Scientist: The target is a Stenotrophomonas ginsengisoli protein annotated as "Integron": MTCALTLLAACSSPAAAAPEAQPVWVGEQPDLDACGGLGQISGNGPQAVHAGPGNQHAVIARLQPGTPAWLCDSAGDGQWIGIVHADDPDQDCGVSVAVPTHQPYRGPCRSGWVRATAVQLLAG

The starting binder is a nanobody: QVQLVESGGGSVQAGGSLRLSCAASGYTSLILYMAWFRQAPGKGDERVAVINLFSGKTNYADSVKGRFTISQDNAKNTVYLQMNSLKPEDTALYYCASLLNQRGELRPDNWGQGTQVTVSS

Co-folded model of the target and the binder:
Amino acid sequence: MTCALTLLAACSSPAAAAPEAQPVWVGEQPDLDACGGLGQISGNGPQAVHAGPGNQHAVIARLQPGTPAWLCDSAGDGQWIGIVHADDPDQDCGVSVAVPTHQPYRGPCRSGWVRATAVQLLAG
Amino acid sequence: QVQLVESGGGSVQAGGSLRLSCAASGYTSLILYMAWFRQAPGKGDERVAVINLFSGKTNYADSVKGRFTISQDNAKNTVYLQMNSLKPEDTALYYCASLLNQRGELRPDNWGQGTQVTVSS
Repeated sequence: MTCALTLLAACSSPAAAAPEAQPVWVGEQPDLDACGGLGQISGNGPQAVHAGPGNQHAVIARLQPGTPAWLCDSAGDGQWIGIVHADDPDQDCGVSVAVPTHQPYRGPCRSGWVRATAVQLLAG
Repeated sequence: QVQLVESGGGSVQAGGSLRLSCAASGYTSLILYMAWFRQAPGKGDERVAVINLFSGKTNYADSVKGRFTISQDNAKNTVYLQMNSLKPEDTALYYCASLLNQRGELRPDNWGQGTQVTVSS
């Protein structure tokens, strides 16, 4: 009387995937501009820009202090700021005017996430 | 830590005016949005006015358009609500809040304790 129970269904857990990029959203309210205000990168050295709001997201750029950046989105109770920025300071990113709906940023500039401590607002 | 303190509430006859103040202190350097909310007896919260502190642009609830004005004094870290042509239905606890833009939605982050406004006939 032989009972062969083959329990070799090795359920290998898939490796935890890297978190997907999270887009920066623009458009605050129907009557307001696409991004809330203009700031600049702050700190004593280059600041990491992440693909999403959190240290677990890949670094996609490093920006020097003084680099202008529009402050458009936030996450993590304000610990992470979604920014829009350009390599060329004269590049119009299309976020100083209203957009018709809340939407992911799709203009000609770059977007990504920085820690709130890595930016400061400029005077309007 | 941001602390918000309202003042200027009180009782007034219908048709009168009041000016509310909201003083902000603490870490205010990245606050882009401030708002006034009200809670009338037996009702949920209503956002009556919003200001973007960077651009100065504003938005109002339909129930108060043309009668209420939100404004700011950045030198004093203070926002105001000028309330004119007051009606009994404006009676509520008024409180200010800072807002965060999260995925296109302005969500409250910090709240004051509020100041009572009572409008009598």

Where does it sit?

Colleague: Across target strands carrying Gly36, Ser74 and Leu121, and loops around Asp33 and Asp77. Numbering is sequential along each chain, not an antibody scheme. All structures and binding verdicts here are computed predictions, not measurements.

Scientist: Is this binder improved by p.Ser29Gly/p.Asn52Thr/p.Gln102Glu?

Colleague: It appears so in the predictions, and this variant becomes the parent for further mutations. In CDR2, Thr52 rests against target Gly36, where asparagine made a backbone hydrogen bond. In CDR3, Glu102 settles against target Ser74 despite the like charge of nearby Asp77. Position 29 still only grazes the target. No single mutation can take the credit.

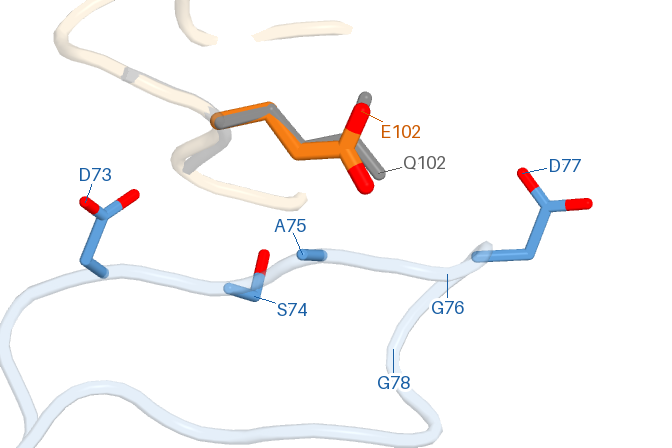
Close-up of p.Gln102Glu, old side chain gray and new orange, with target residues including Ser74 and Asp77 in blue. The close-ups each come from a single predicted structure, whose polar contacts are dashed; the text goes by what most predictions agree on, which may be fewer bonds.

Scientist: Is p.Leu32Lys/p.Val50Leu/p.Asn101Ser a help, a hindrance, or neither?

Colleague: A large predicted hindrance. Lys32 adds a hydrogen bond to target Leu71 and Leu50 reaches target Gln29, but Ser101 loses asparagine's bond to the target's Cys72 backbone. That loss, or placing a charge among target leucines, may outweigh the gains.

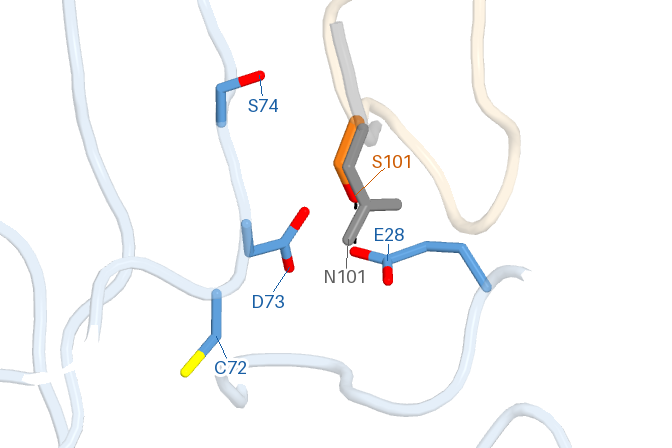
The p.Asn101Ser mutation beside target Glu28, Cys72 and Ser74.

Scientist: Which way does p.Leu32Phe/p.Tyr33Gly/p.Phe54Tyr shift affinity?

Colleague: Sharply downward, by prediction, with no reliable pose. The original residues together cover target Gly36 to Leu38. Removing one ring while enlarging two other side chains may spoil that fit.

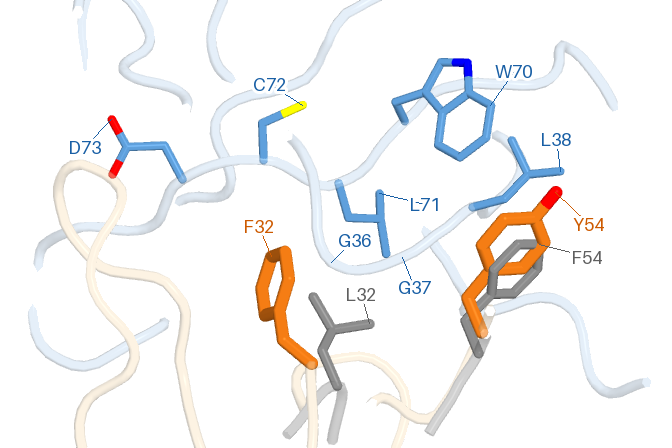
The p.Leu32Phe/p.Phe54Tyr mutations with target Gly36, Leu38 and Leu71.

Scientist: Tell me whether p.Ser55Asn affects binding.

Colleague: It seems to: predicted binding improves, making this the parent. Serine and asparagine both hydrogen-bond from CDR2 to target Asp33, so the contacts don't explain the gain.

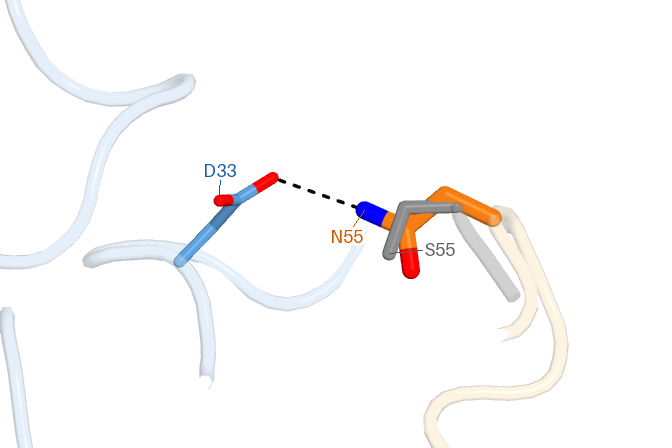
The p.Ser55Asn mutation beside target Asp33.

Scientist: Is the binder improved by p.Leu32Met/p.Tyr33Arg/p.Glu105Asp?

Colleague: It appears not; modelled binding worsens. Met32 keeps leucine's partners, and position 105 hardly engages either way. Arg33 gains a salt bridge to target Glu28 but gives up tyrosine's packing and hydrogen bond at target Gly36, possibly a poor trade.

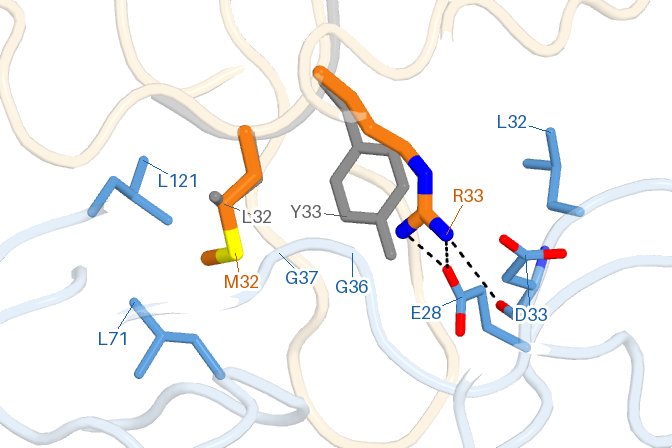
The p.Leu32Met/p.Tyr33Arg mutations with target Glu28, Gly36 and Leu71.

Scientist: What is your verdict on p.Leu106Tyr?

Colleague: A predicted help, and it is carried forward. This CDR3 leucine lies against target Glu28 and Gln29. Tyrosine instead meets target Leu32 and hydrogen-bonds to the backbone there and at Ala34, so a ring with a polar tip seems to suit this loop. Binder Tyr33 also gains backbone bonds, while binder Asn55 and Lys57 release target Asp33.

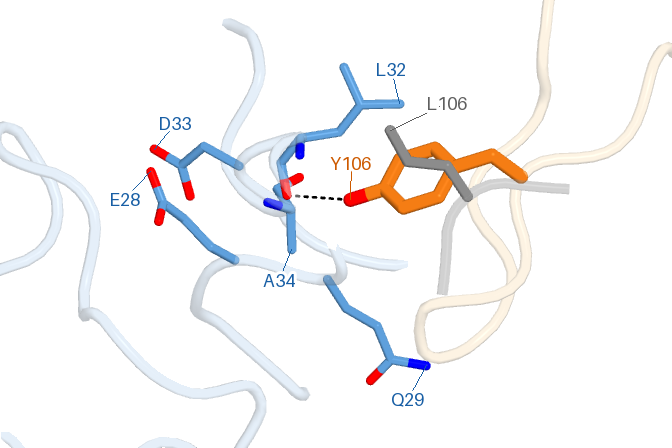
The p.Leu106Tyr mutation with target Glu28, Gln29, Leu32 and Ala34.

Scientist: Predict how p.Tyr106Asn shifts affinity.

Colleague: Steeply downward is the expectation, and no dependable pose emerges. Asparagine can form hydrogen bonds, but is probably too short to reach the target backbone as tyrosine does.

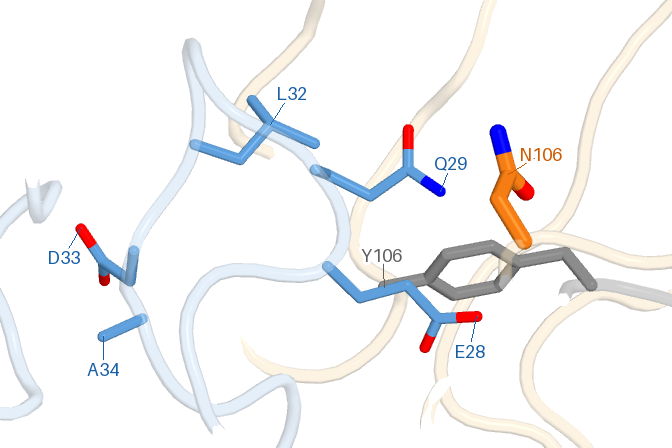
The p.Tyr106Asn mutation with target Leu32 to Ala34.

Scientist: Does p.Leu30Tyr affect binding?

Colleague: It seems to: computed binding weakens greatly. This CDR1 leucine nestles among target Ile81, Ala116, Val119 and Gln120, and tyrosine keeps only Ile81 and Ala116. Neighboring binder residues gain hydrogen bonds, but the ring may be too bulky for this mostly nonpolar patch.

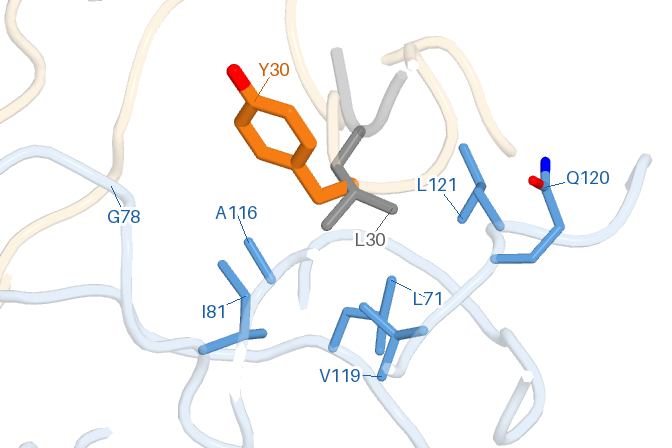
The p.Leu30Tyr mutation among target Ile81, Ala116, Val119 and Gln120.

Scientist: Does p.Glu102Asn improve the binder?

Colleague: It appears not; predicted binding is far worse. Glutamate lies along target Ser74 and Ala75, whereas the variant has no trustworthy placement. Removing a charge near target Asp77 sounds helpful, but side-chain length may matter more.

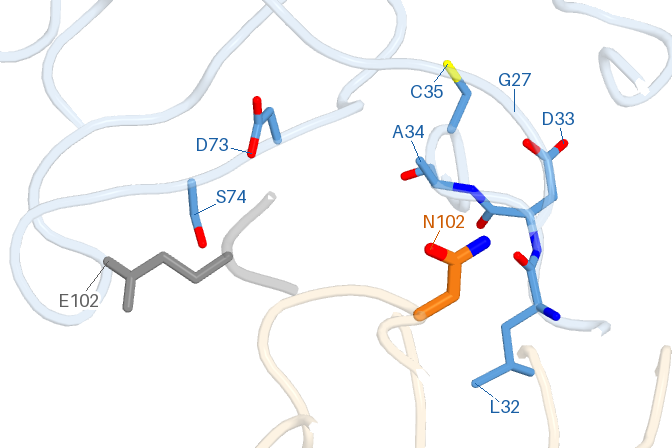
The p.Glu102Asn variant laid onto the parent's pose, with target Asp73 and Ser74.

Scientist: Is p.Leu100Pro a help or a hindrance?

Colleague: A major hindrance in the predictions, leaving the pose uncertain. Leucine leans on target Asp77 and Gly78. Proline restricts the backbone and lacks an amide hydrogen, so it may distort CDR3.

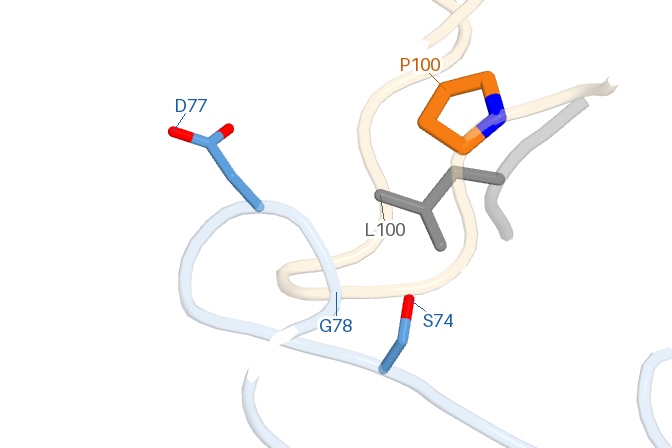
The p.Leu100Pro variant laid onto the parent's pose, with target Asp77 and Gly78.

Scientist: Where does p.Leu30Ile/p.Ile31Leu/p.Arg103Lys take affinity?

Colleague: Far downward, as modelled. Ile30 picks up target Leu71 but loses Ala116 and Gln120, while positions 31 and 103 keep their contacts. Binder Tyr33 also loses bonds to target Asp33 and Ala34. Even conservative swaps seem to disturb the fit, though the blame can't be apportioned.

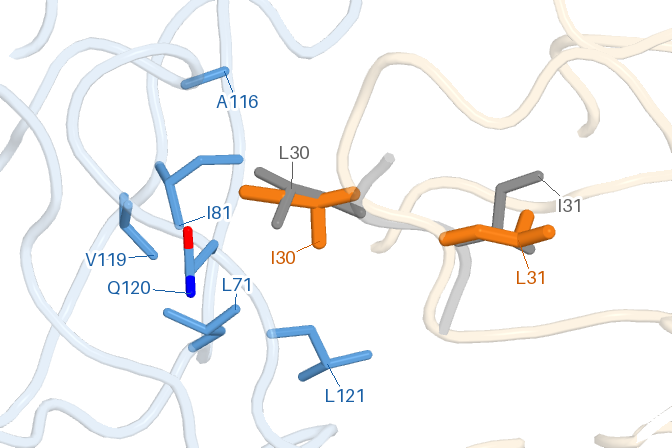
The p.Leu30Ile/p.Ile31Leu mutations with target Leu71, Ala116 and Leu121.

Scientist: Tell me whether p.Asn101Ile changes binding.

Colleague: It seems to: predicted binding falls sharply. Isoleucine keeps the main-chain bonds to target Ser74, but its side chain cannot bond to the target's Cys72 backbone. The serine variant loses that bond too, suggesting it matters. Binder Asn55 and Lys57 regain target Asp33, while binder Tyr33 loses bonds.

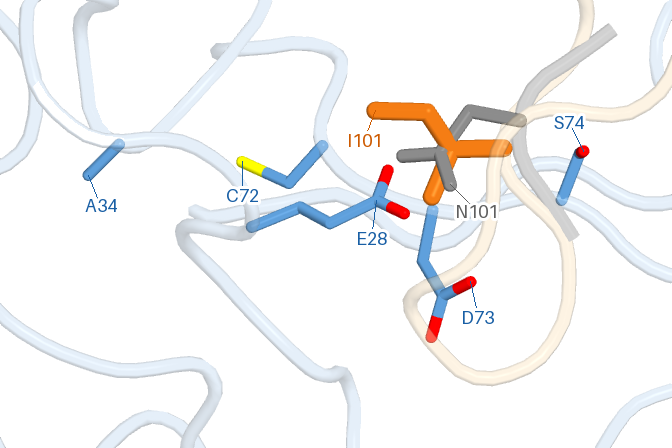
The p.Asn101Ile mutation beside target Cys72 and Ser74.

Scientist: Is p.Leu32Arg/p.Asn101Asp/p.Glu102Leu an improvement?

Colleague: It appears not; computed binding worsens greatly, and the pose shifts. Arg32 forms a salt bridge with target Glu28, but Asp101 brings a like charge near that same residue and loses target Cys72. Leu102 leaves target Ser74 and Ala75. Any of these changes could contribute.

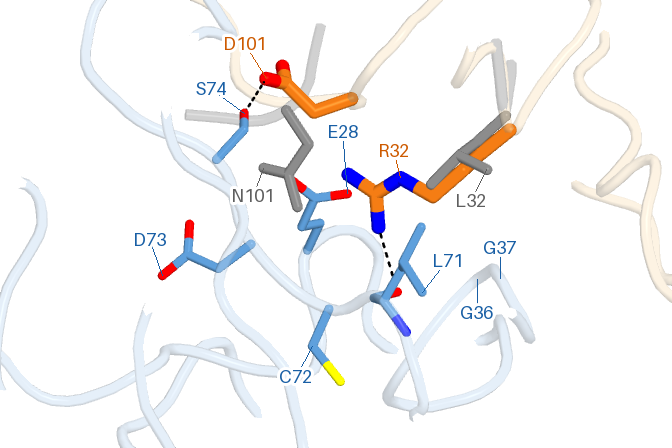
The p.Leu32Arg/p.Asn101Asp mutations with target Glu28, Leu71 and Ser74.

Scientist: Your verdict on p.Arg103His?

Colleague: A predicted hindrance. The main chain still bonds to target Asp73 and adds target His102, but arginine's packing against target Trp25 disappears, perhaps because histidine lacks the reach. Binder Tyr106 also loses its bond to target Leu32.

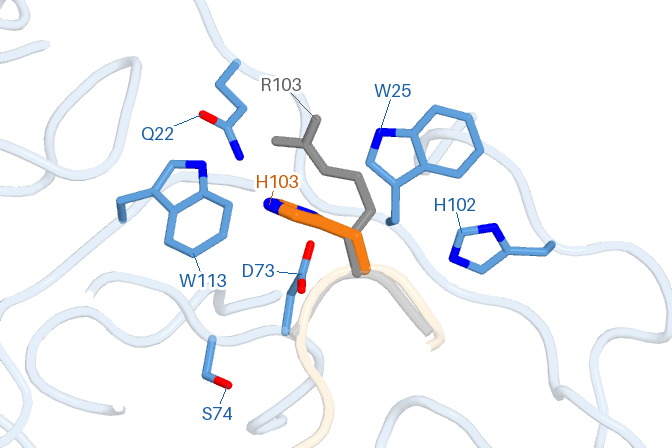
The p.Arg103His mutation with target Trp25, Asp73 and His102.

Scientist: In which direction does p.Tyr106His move affinity?

Colleague: Downward; expected affinity drops a long way, with no convincing pose. Histidine keeps a ring, but a smaller, more polar one that probably replaces neither tyrosine's packing nor its hydroxyl.

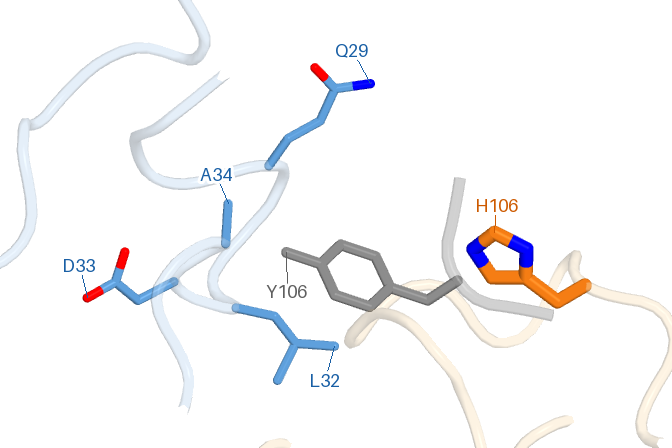
The p.Tyr106His variant laid onto the parent's pose, with target Leu32 and Ala34.

Scientist: Does p.Asn101Ile/p.Glu102Gln/p.Tyr106Leu affect binding?

Colleague: It seems to: modelled binding is much weaker. Ile101 again lacks the bond to target Cys72, Gln102 only skims the surface, and Leu106 returns to target Glu28 and Gln29, giving up tyrosine's bonds. The mutations at 101 and 106 are each unfavorable in single comparisons, so both plausibly contribute.

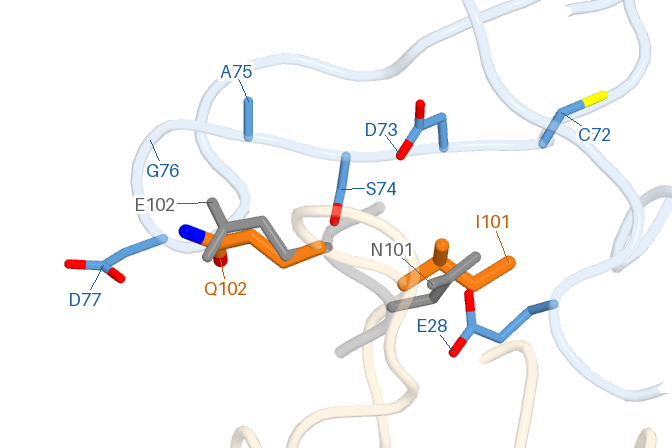
The p.Asn101Ile/p.Glu102Gln mutations with target Glu28, Cys72 and Ser74.

Scientist: Is the binder improved by p.Gly29Val/p.Thr52Pro/p.Phe54Asp?

Colleague: It appears not; predicted binding is far poorer and the pose unresolved. In the parent, Gly29 is peripheral, while Thr52 and Phe54 cover target Gly36 to Leu38. Aspartate probably suits that nonpolar surface badly, and proline may bend CDR2.

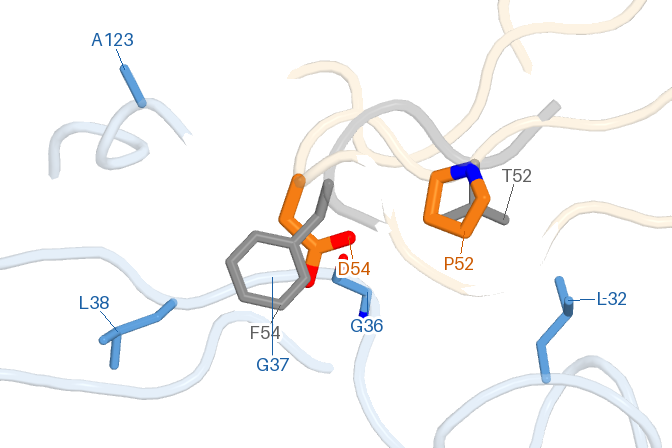
The p.Thr52Pro/p.Phe54Asp mutations with target Gly36 to Leu38.

Scientist: Does p.Arg107Asn help, hinder, or do neither?

Colleague: It is predicted to hinder severely, with no settled pose. Arginine forms a salt bridge with target Asp77 that neutral asparagine cannot, which may explain the loss.

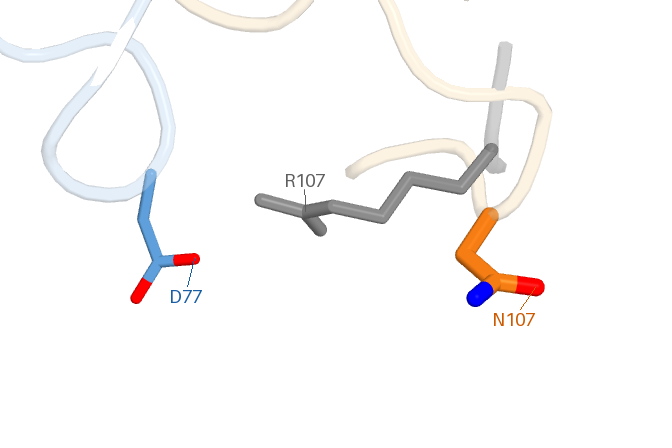
The p.Arg107Asn variant laid onto the parent's pose, with target Asp77.

Scientist: Which design comes out best overall?

Colleague: The one carrying p.Ser29Gly/p.Asn52Thr/p.Ser55Asn/p.Gln102Glu/p.Leu106Tyr. It is predicted to bind far better than the start, with a confidently modelled interface: QVQLVESGGGSVQAGGSLRLSCAASGYTGLILYMAWFRQAPGKGDERVAVITLFNGKTNYADSVKGRFTISQDNAKNTVYLQMNSLKPEDTALYYCASLLNERGEYRPDNWGQGTQVTVSS

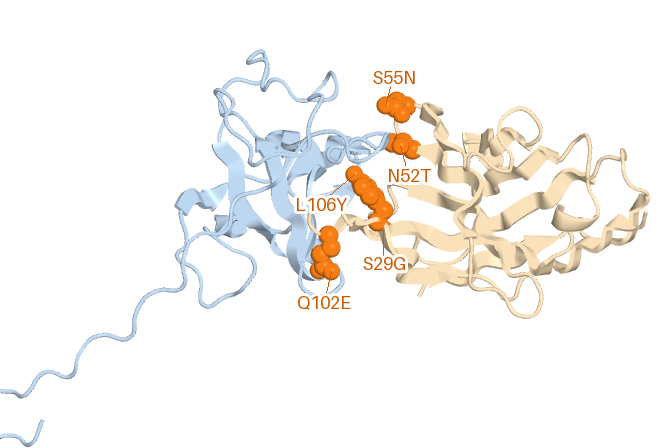
The final complex, target pale blue and binder pale orange, with side chains that differ from the start as orange spheres.

Scientist: So what does this target want from a binder?

Colleague: The predictions favor hydrogen bonds to the target's backbone, supported by well-fitted nonpolar packing. Binder Tyr33 and Tyr106 reach the backbone between target Leu32 and Gly36, while binder Asn101 holds target Cys72 and Ser74. Binder Leu30, Leu32, Phe54 and Leu100 supply packing. Long side chains are favored in CDR3: Glu102 along target Ser74, Arg103 against target Trp25, and Arg107 paired with target Asp77.

They disfavor tyrosine at binder position 30, proline at 100, losing the amide at 101, and smaller polar residues at 106. Charges at 32, 33 or 54 also fare poorly, though only seen alongside other mutations. A new salt bridge or hydrogen bond may not repay the contacts it displaces.